User: The target is a NIPSNAP domain-containing protein from Bacillaceae: MLTVFMEYKVNPETLQSYEYEMASVIEELKKLGASDIQWYRAADQPSLYVEYFKVNDKEAYESIKEKRTSSEHPVFSKLFPFISGGAEKIHCWAFEKMNVKEDL

The starting binder is a nanobody (VHH): QVQLVETGGGLVQPGGSLRLSCTASGFTFSKYVMNWVRQAPGKGLEWLSSIYPFDGATLYADSVKGRFTISRDNAKNTLYLQMNSLQPDDTAVYFCAKEAEGGSYGDFDYWGQGTQVTVSS

Computed backbone of the complex, before any changes:
């Protein structure tokens, strides 16, 4: 199980249009096997957004990452005009959860 | 019931201009992405432009960028397409289209009957 973050800035002039499309983006992520999907606007940086979700393994992560930056993807590519600097400015990371050791 | 009615087509010389209108009824016009699509003789449908609700973000196909301008008047439930520098290849039936609920890119649920634009010397 991997935790994925997607981070990008949205052009300030099109924030509402970006937010309008995100319902479709979240549904597409679910269809691709993403779970526990959360969507955030930064409290202290204008126009910065983060998506958080879980995927089963690295293969699922790499598949979603490829699709999220593809101009061929009919849902995800709708966001590209709203992203500051375009699709190449969509930053993506996958993490393994670490646990705090007990009695240390 | 949803209705979309296009007007403003006609015959124009190359380099000329036309303004198309689309009057909408039967839905909350101001809440949806609205689109222009065309079909040239013997060809498939070509998406041209979209305009988003609220902030009015606009998108254009490369074939019409810089020549066509999409706009909307939410008070009049009317969508517009200003077409400048028209060429013979712009000859087509032009359709107004409403974005489908939760649909993919290019997924439309309601269309007008279309208006003919003919660019000929």
């Amino acid at each position: 199980m991997l935790t994925v973050f997607m981070e990008y800035k949205v052009n300030p002039e099109t924030l509402q249009s970006y937010e309008y499309e995100m319902a479709s983006v979240i549904e597409e992520l679910k269809k691709l096997g993403a779970s526990d999907i959360q969507w955030y606007r930064a409290a202290d940086q204008p126009s910065l957004y983060v998506e958080y979700f879980k995927v089963n393994d690295k293969e699922a992560y790499e598949s979603i990452k490829e699709k999220r930056t593809s101009s061929e993807h009919p849902v995800f590519s709708k966001l590209f005009p709203f992203i500051s600097g375009g699709a190449e400015k969509i930053h993506c990371w996958a993490f393994e959860k670490m646990n705090v050791k007990e009695d240390l | 019931q949803v209705q979309l009615v296009e007007t403003g087509g006609g015959l124009v010389q190359p380099g000329g201009s036309l303004r198309l209108s689309c009057t909408a009824s039967g839905f909350t016009f101001s809440k949806y992405v609205m689109n222009w699509v065309r079909q040239a003789p013997g060809k498939g449908l070509e998406w041209l432009s979209s305009i988003y609700p609220f902030d009015g973000a606009t998108l254009y196909a490369d074939s019409v960028k810089g020549r066509f301008t999409i706009s909307r008047d939410n008070a009049k439930n009317t969508l517009y397409l200003q077409m400048n520098s028209l060429q013979p290849d712009d000859t087509a039936v032009y359709f107004c289209a409403k974005e489908a609920e939760g649909g993919s890119y290019g997924d439309f649920d309601y269309w007008g009957q279309g208006t003919q634009v003919t660019v000929s010397s």

Which site is involved?

Expert: A mostly helical surface, formed by target residues between E13 and E28 and between P74 and F82. The starting nanobody has no reliable placement on it. All structures and outcomes here are computed predictions, untested by experiment. Numbering runs sequentially along each chain, not by an antibody scheme. Each design makes swaps in the reference, the best binder so far.

User: What does P53Y/G103W do?

Expert: It is predicted to be harmful. Large aromatics replace a rigid proline in CDR2 and a flexible glycine in CDR3, but neither design docks convincingly, so contacts cannot explain why.

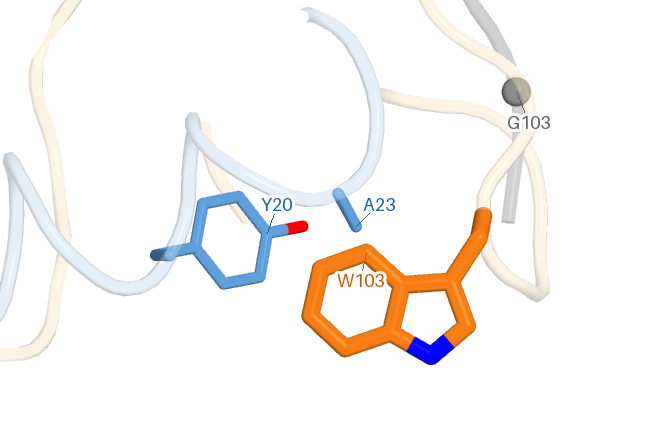
G103W near target Y20 and A23, with the old binder laid onto the new pose, the old side chain gray, the new one orange and target residues blue. Throughout, dashed lines are the polar contacts of just the one model drawn; some don't hold up in repeat predictions, and the text doesn't count them.

User: And K31H, in CDR1?

Expert: It is predicted to be harmless, about level with the reference. Trading lysine for a shorter, mostly neutral histidine leaves the placement uncertain, and the swap is not kept.

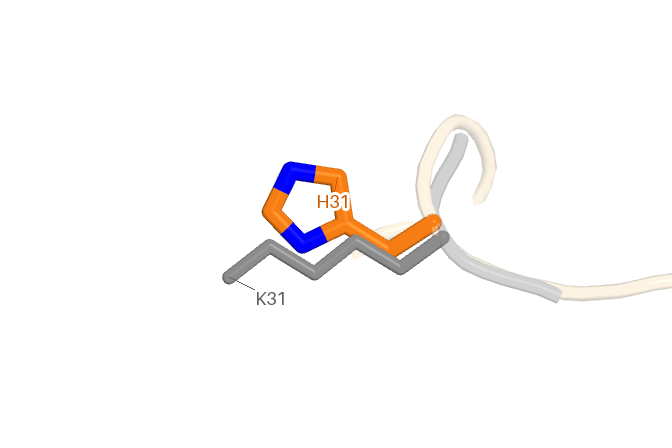
K31H, with no target residue near enough to draw.

User: How does Y52V/D55N/Y105I fare?

Expert: It is inferior by the score. CDR2 and CDR3 each lose an aromatic ring, and CDR2 also loses a negative charge. There is no trustworthy pose to interpret.

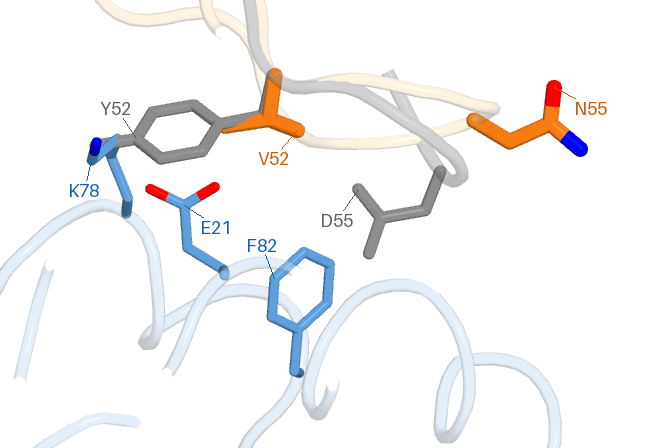
D55N and Y52V near target E21, K78 and F82, with the old binder laid onto the new pose.

User: What about P53A/F54V/Y105P?

Expert: This design is predicted to be harmful. Two CDR2 side chains shrink and proline constrains CDR3, but the docking stays unresolved, as does the cause.

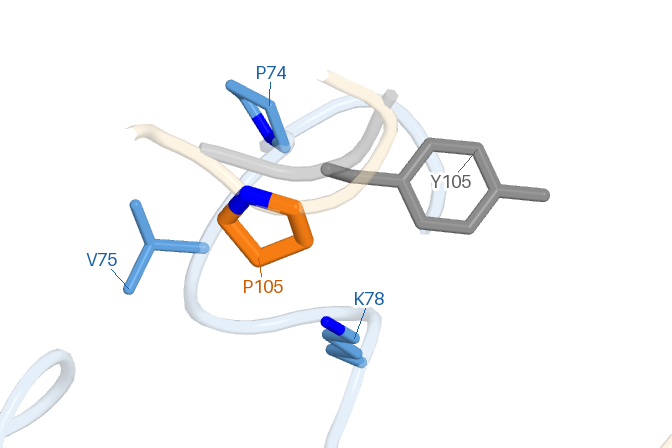
Y105P beside target P74, V75 and K78.

User: And G103N/Y105F?

Expert: By the score it is inferior, so the starting nanobody remains the reference. CDR3 gains an amide and loses a hydroxyl, with no dependable contacts to show which matters.

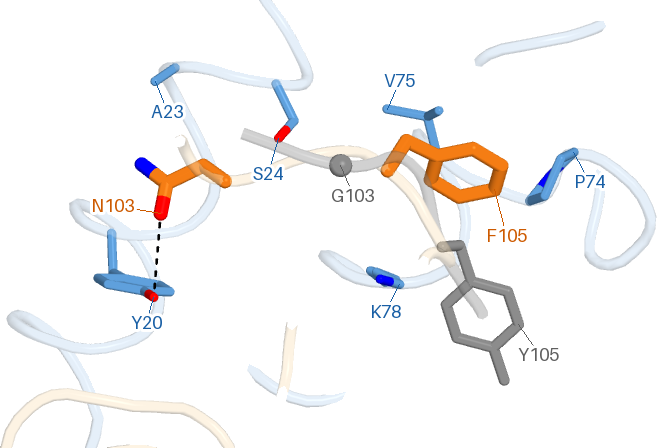
Y105F and G103N near target Y20, S24, P74 and K78, with the old binder laid onto the new pose.

User: What does Y105W do?

Expert: It is predicted to be helpful, and this design becomes the reference. The nanobody now has a credible pose: its W105 rests against target P74 and K78 and forms a backbone-to-backbone hydrogen bond with that proline. The broader indole plausibly covers the proline ring and the lysine's carbon chain better than tyrosine does.

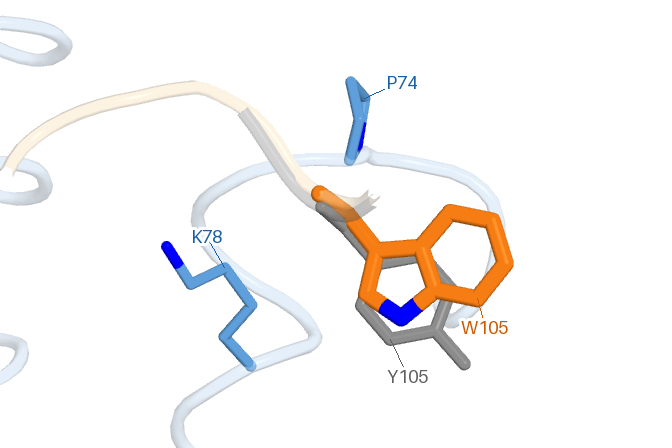
Y105W beside target P74 and K78.

User: How about E101P/W105Q?

Expert: The pair is superior by the score and is carried forward. Binder Q105 keeps the tryptophan's packing partners and backbone bond and adds a hydrogen bond to target S77, while binder S104 now meets target P74. Position 101 has no lasting target contact before or after. Proline there may stiffen CDR3, or losing the charge may suit an acidic site, but neither swap can be credited alone.

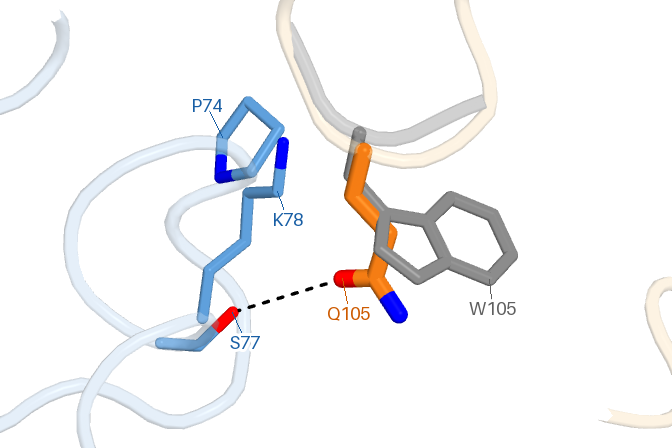
W105Q beside target P74, S77 and K78.

User: What happens with G103Y/Q105P?

Expert: It is predicted to be harmful. Binder Y103 lies against target A23, S24 and E27, but the glycine's backbone hydrogen bond to target K78 is gone. Binder P105 holds none of the glutamine's contacts, perhaps because proline lacks a backbone NH and restricts the loop. Packing also disappears between binder P53, D55 and S104 and target Y20, Q16 and P74, respectively.

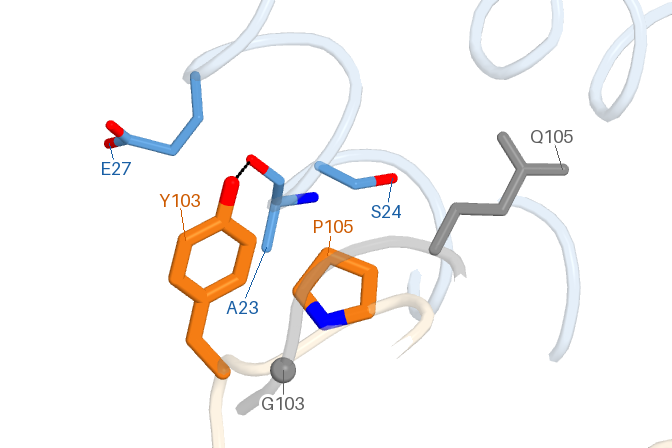
G103Y and Q105P with target A23, S24 and E27, the old binder laid onto the new pose.

User: And P53T/E99T/S104G?

Expert: This design is far inferior by the score, and its placement becomes unreliable. In the reference, binder P53 touches target Y20, binder S104 touches target P74, and binder E99 forms a salt bridge with target K78. That glutamate also sits near the like-charged target E21, but any relief from removing it seems outweighed by the combined losses.

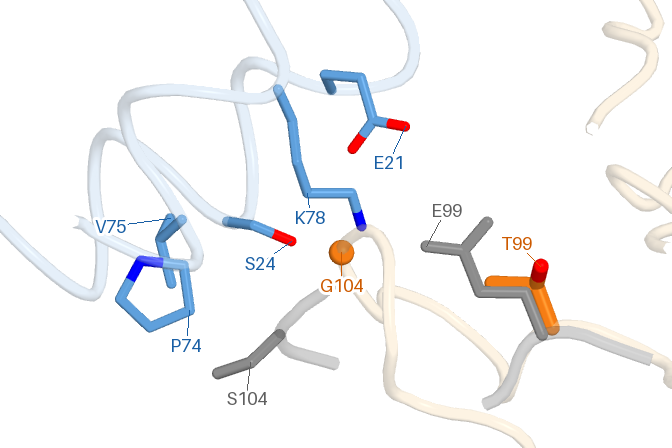
S104G and E99T near target E21, P74 and K78, with the variant laid onto the earlier pose.

User: What comes of Q105Y/D107Y?

Expert: It is predicted to be very harmful. Binder Y105 still touches target P74 but loses the backbone bond and the contacts with target S77 and K78. Binder G103 loses its hydrogen bond and S104 its packing, suggesting a loosened CDR3, although binder A57 gains a contact with target F82. Neither residue at 107 steadily engages the target, so its role is unclear.

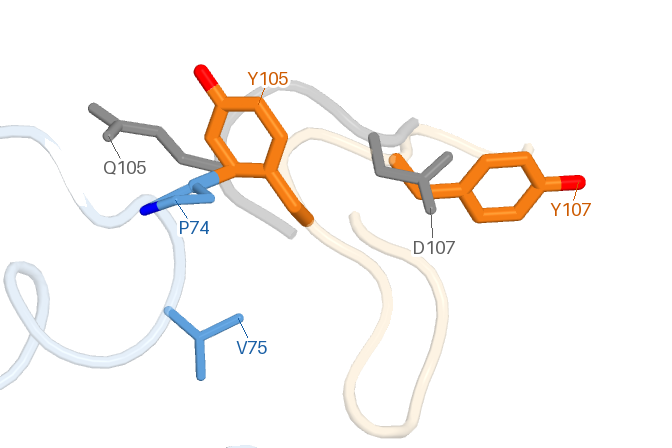
Q105Y and D107Y with target P74 and V75, the old binder laid onto the new pose.

User: How does V33L/A57L/E99L do?

Expert: By the score it is far inferior, with no dependable pose. In the reference, binder V33 in CDR1 sits against target Y20, and binder A57 in CDR2 against target T14. Leucine may crowd those spots, and at 99 it cannot keep the salt bridge to target K78.

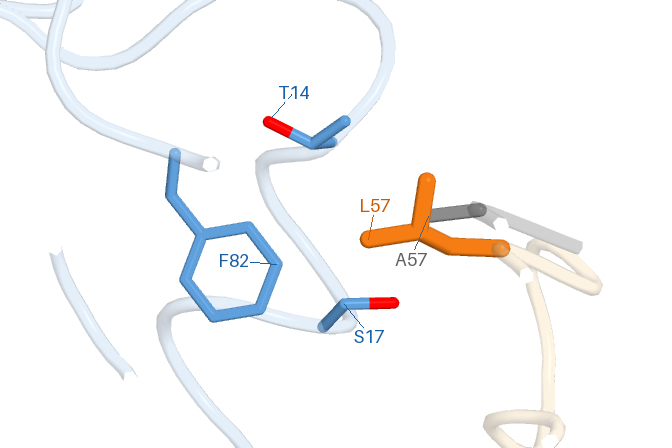
A57L near target T14, S17 and F82.

User: And P101D/Q105Y?

Expert: The pair is predicted to be very harmful, and the docking turns uncertain. Tyrosine replaces the glutamine that bonds to target P74 and S77. Binder P101 has no steady contact to lose, though aspartate could relax the loop or add unwelcome charge. The design resembles the starting nanobody, with an acid at 101 and tyrosine at 105.

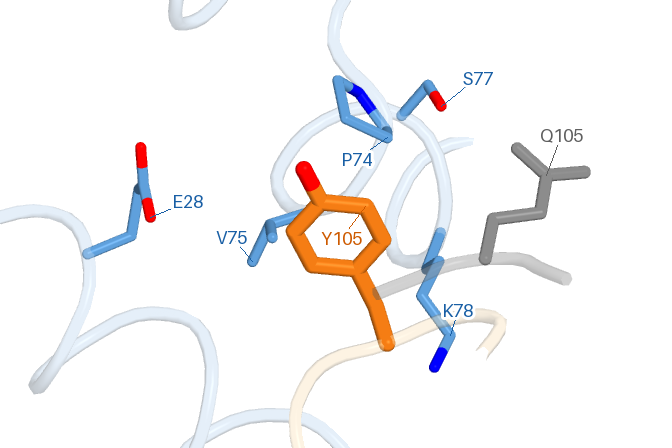
Q105Y near target P74, S77 and K78, with the variant laid onto the earlier pose.

User: What about K31Y/Y52I/Q105F?

Expert: It is far inferior by the score and cannot be placed reliably. In the reference, binder K31 only grazes target Y20, whereas binder Y52 nestles among target S17, Y20, E21 and F82 and hydrogen-bonds to that glutamate. Isoleucine offers neither ring nor hydroxyl, a likely cost. Phenylalanine at 105 also lacks a polar group for target S77, so the blame may be shared.

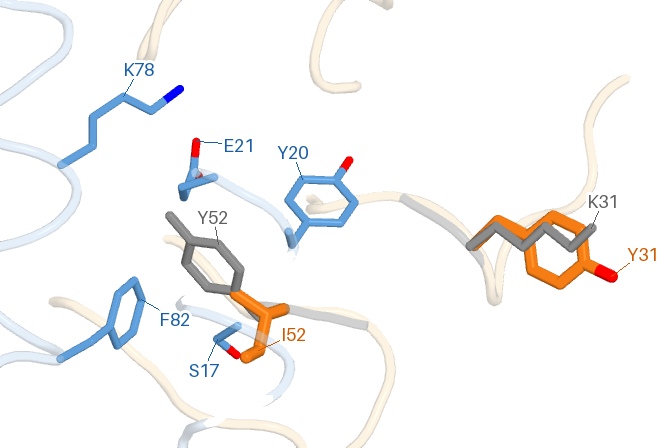
Y52I and K31Y near target S17, Y20, E21 and F82, with the variant laid onto the earlier pose.

User: What does K31H/S104R/Q105W do?

Expert: It is far superior by the score, and all three swaps enter the reference. Where serine only touches target P74, binder R104 lies along target P74 and V75 and forms a salt bridge with target E28. Binder W105 keeps the backbone bond and packing but gives up the bond to target S77. Binder H31, like lysine, just brushes target Y20.

Arginine is the likeliest contributor, since its long chain can cover nonpolar surface while delivering a positive charge to the glutamate. That remains an inference, because no design isolates it.

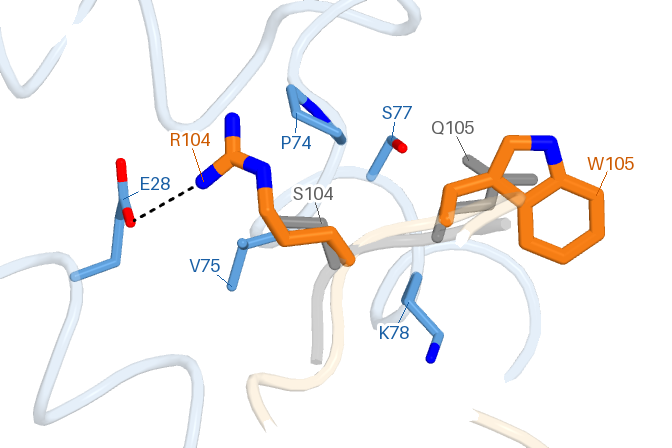
Q105W and S104R with target E28, P74, V75, S77 and K78.

User: And W105M?

Expert: The swap is predicted to be harmful. Methionine keeps the backbone bond to target P74 and the packing against target P74 and K78, so those contacts do not explain the drop. A flexible chain may support the loop less well than a rigid indole here. Binder R104 also comes close to the target's K31, a possible repulsion between positive charges.

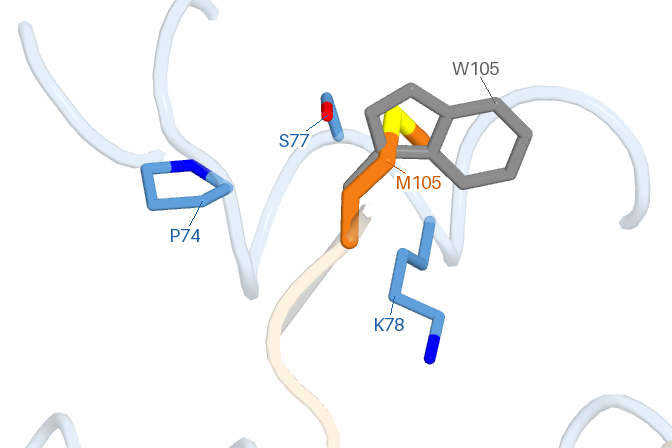
W105M beside target P74, S77 and K78.

User: How does V33L/P53M fare?

Expert: It is far inferior by the score, and the pose is no longer trustworthy. In the reference, binder V33 and P53 both press against target Y20, and the valine's backbone hydrogen-bonds to it. Longer side chains may overfill this space, though their separate effects are unknown.

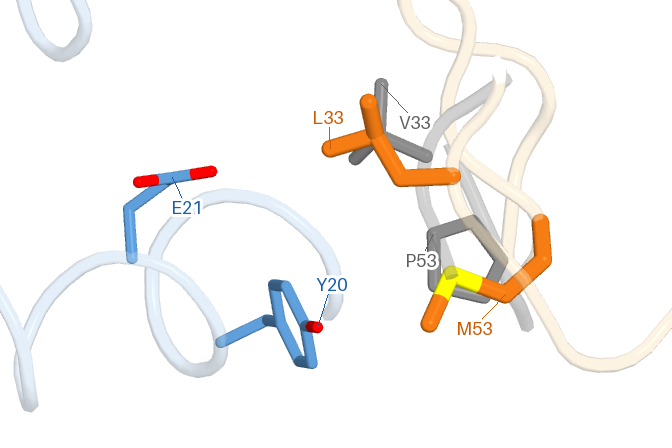
V33L and P53M near target Y20 and E21.

User: What about F54W/D55E?

Expert: It is predicted to be very harmful. In the reference, binder F54 touches target Q16, while binder D55 hydrogen-bonds to the backbone of target Q16 and S17 and to the serine's side chain. Binder W54 extends to target S17 and Y20, and E55 keeps those bonds and adds one to the backbone of target L15.

However, the pose shifts. Binder A57, L59 and E99 gain packing, but the V33 hydrogen bond and P53 contact with target Y20 vanish, as does the E99 salt bridge to target K78. The larger residues seem to win local contacts by displacing more valuable ones.

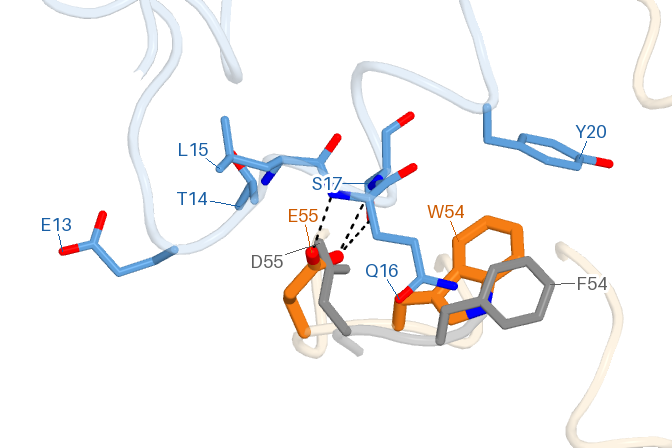
D55E and F54W with target E13, T14, L15, Q16, S17 and Y20.

User: Which design is best overall?

Expert: The one carrying K31H/E101P/S104R/Y105W relative to the start: QVQLVETGGGLVQPGGSLRLSCTASGFTFSHYVMNWVRQAPGKGLEWLSSIYPFDGATLYADSVKGRFTISRDNAKNTLYLQMNSLQPDDTAVYFCAKEAPGGRWGDFDYWGQGTQVTVSS

It is far superior to the starting nanobody by the score, and its interface is predicted with confidence.

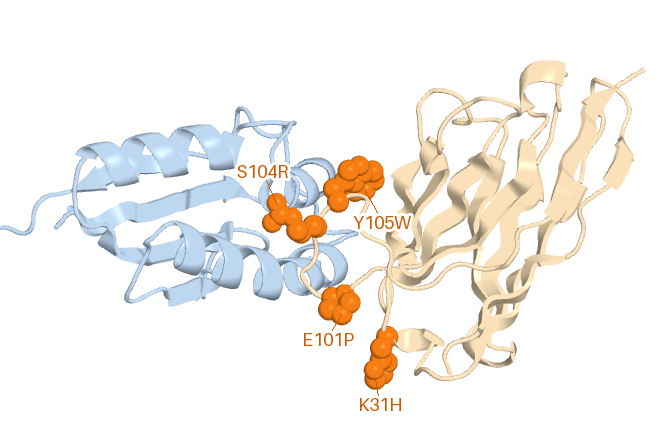
The final complex, with the target pale blue, the binder pale orange and side chains that differ from the start as orange spheres.

User: What does this target want from a binder?

Expert: In CDR3, the predictions favor a long cation at 104 to reach target E28, alongside tryptophan at 105 over target P74 and K78. Glutamine also serves at 105 in a design with P101 and S104. The best design keeps an acid at 99 for target K78 and Y20, and glycines at 102 and 103, whose backbones bond to target S24 and K78.

Elsewhere, they favor compact binder V33 and P53 and aromatic Y52 around target Y20, with a short acid at 55 for the backbone of target Q16 and S17. Binder F54, A57 and L59 add packing against target Q16, T14 and P81, respectively.

They disfavor enlarging binder residues 33, 53 to 55 or 103, removing the ring at 52 or the acid at 99, and placing methionine, proline, isoleucine, phenylalanine or tyrosine at 105. Most of these warnings come from combined swaps, so they are less certain for any single position.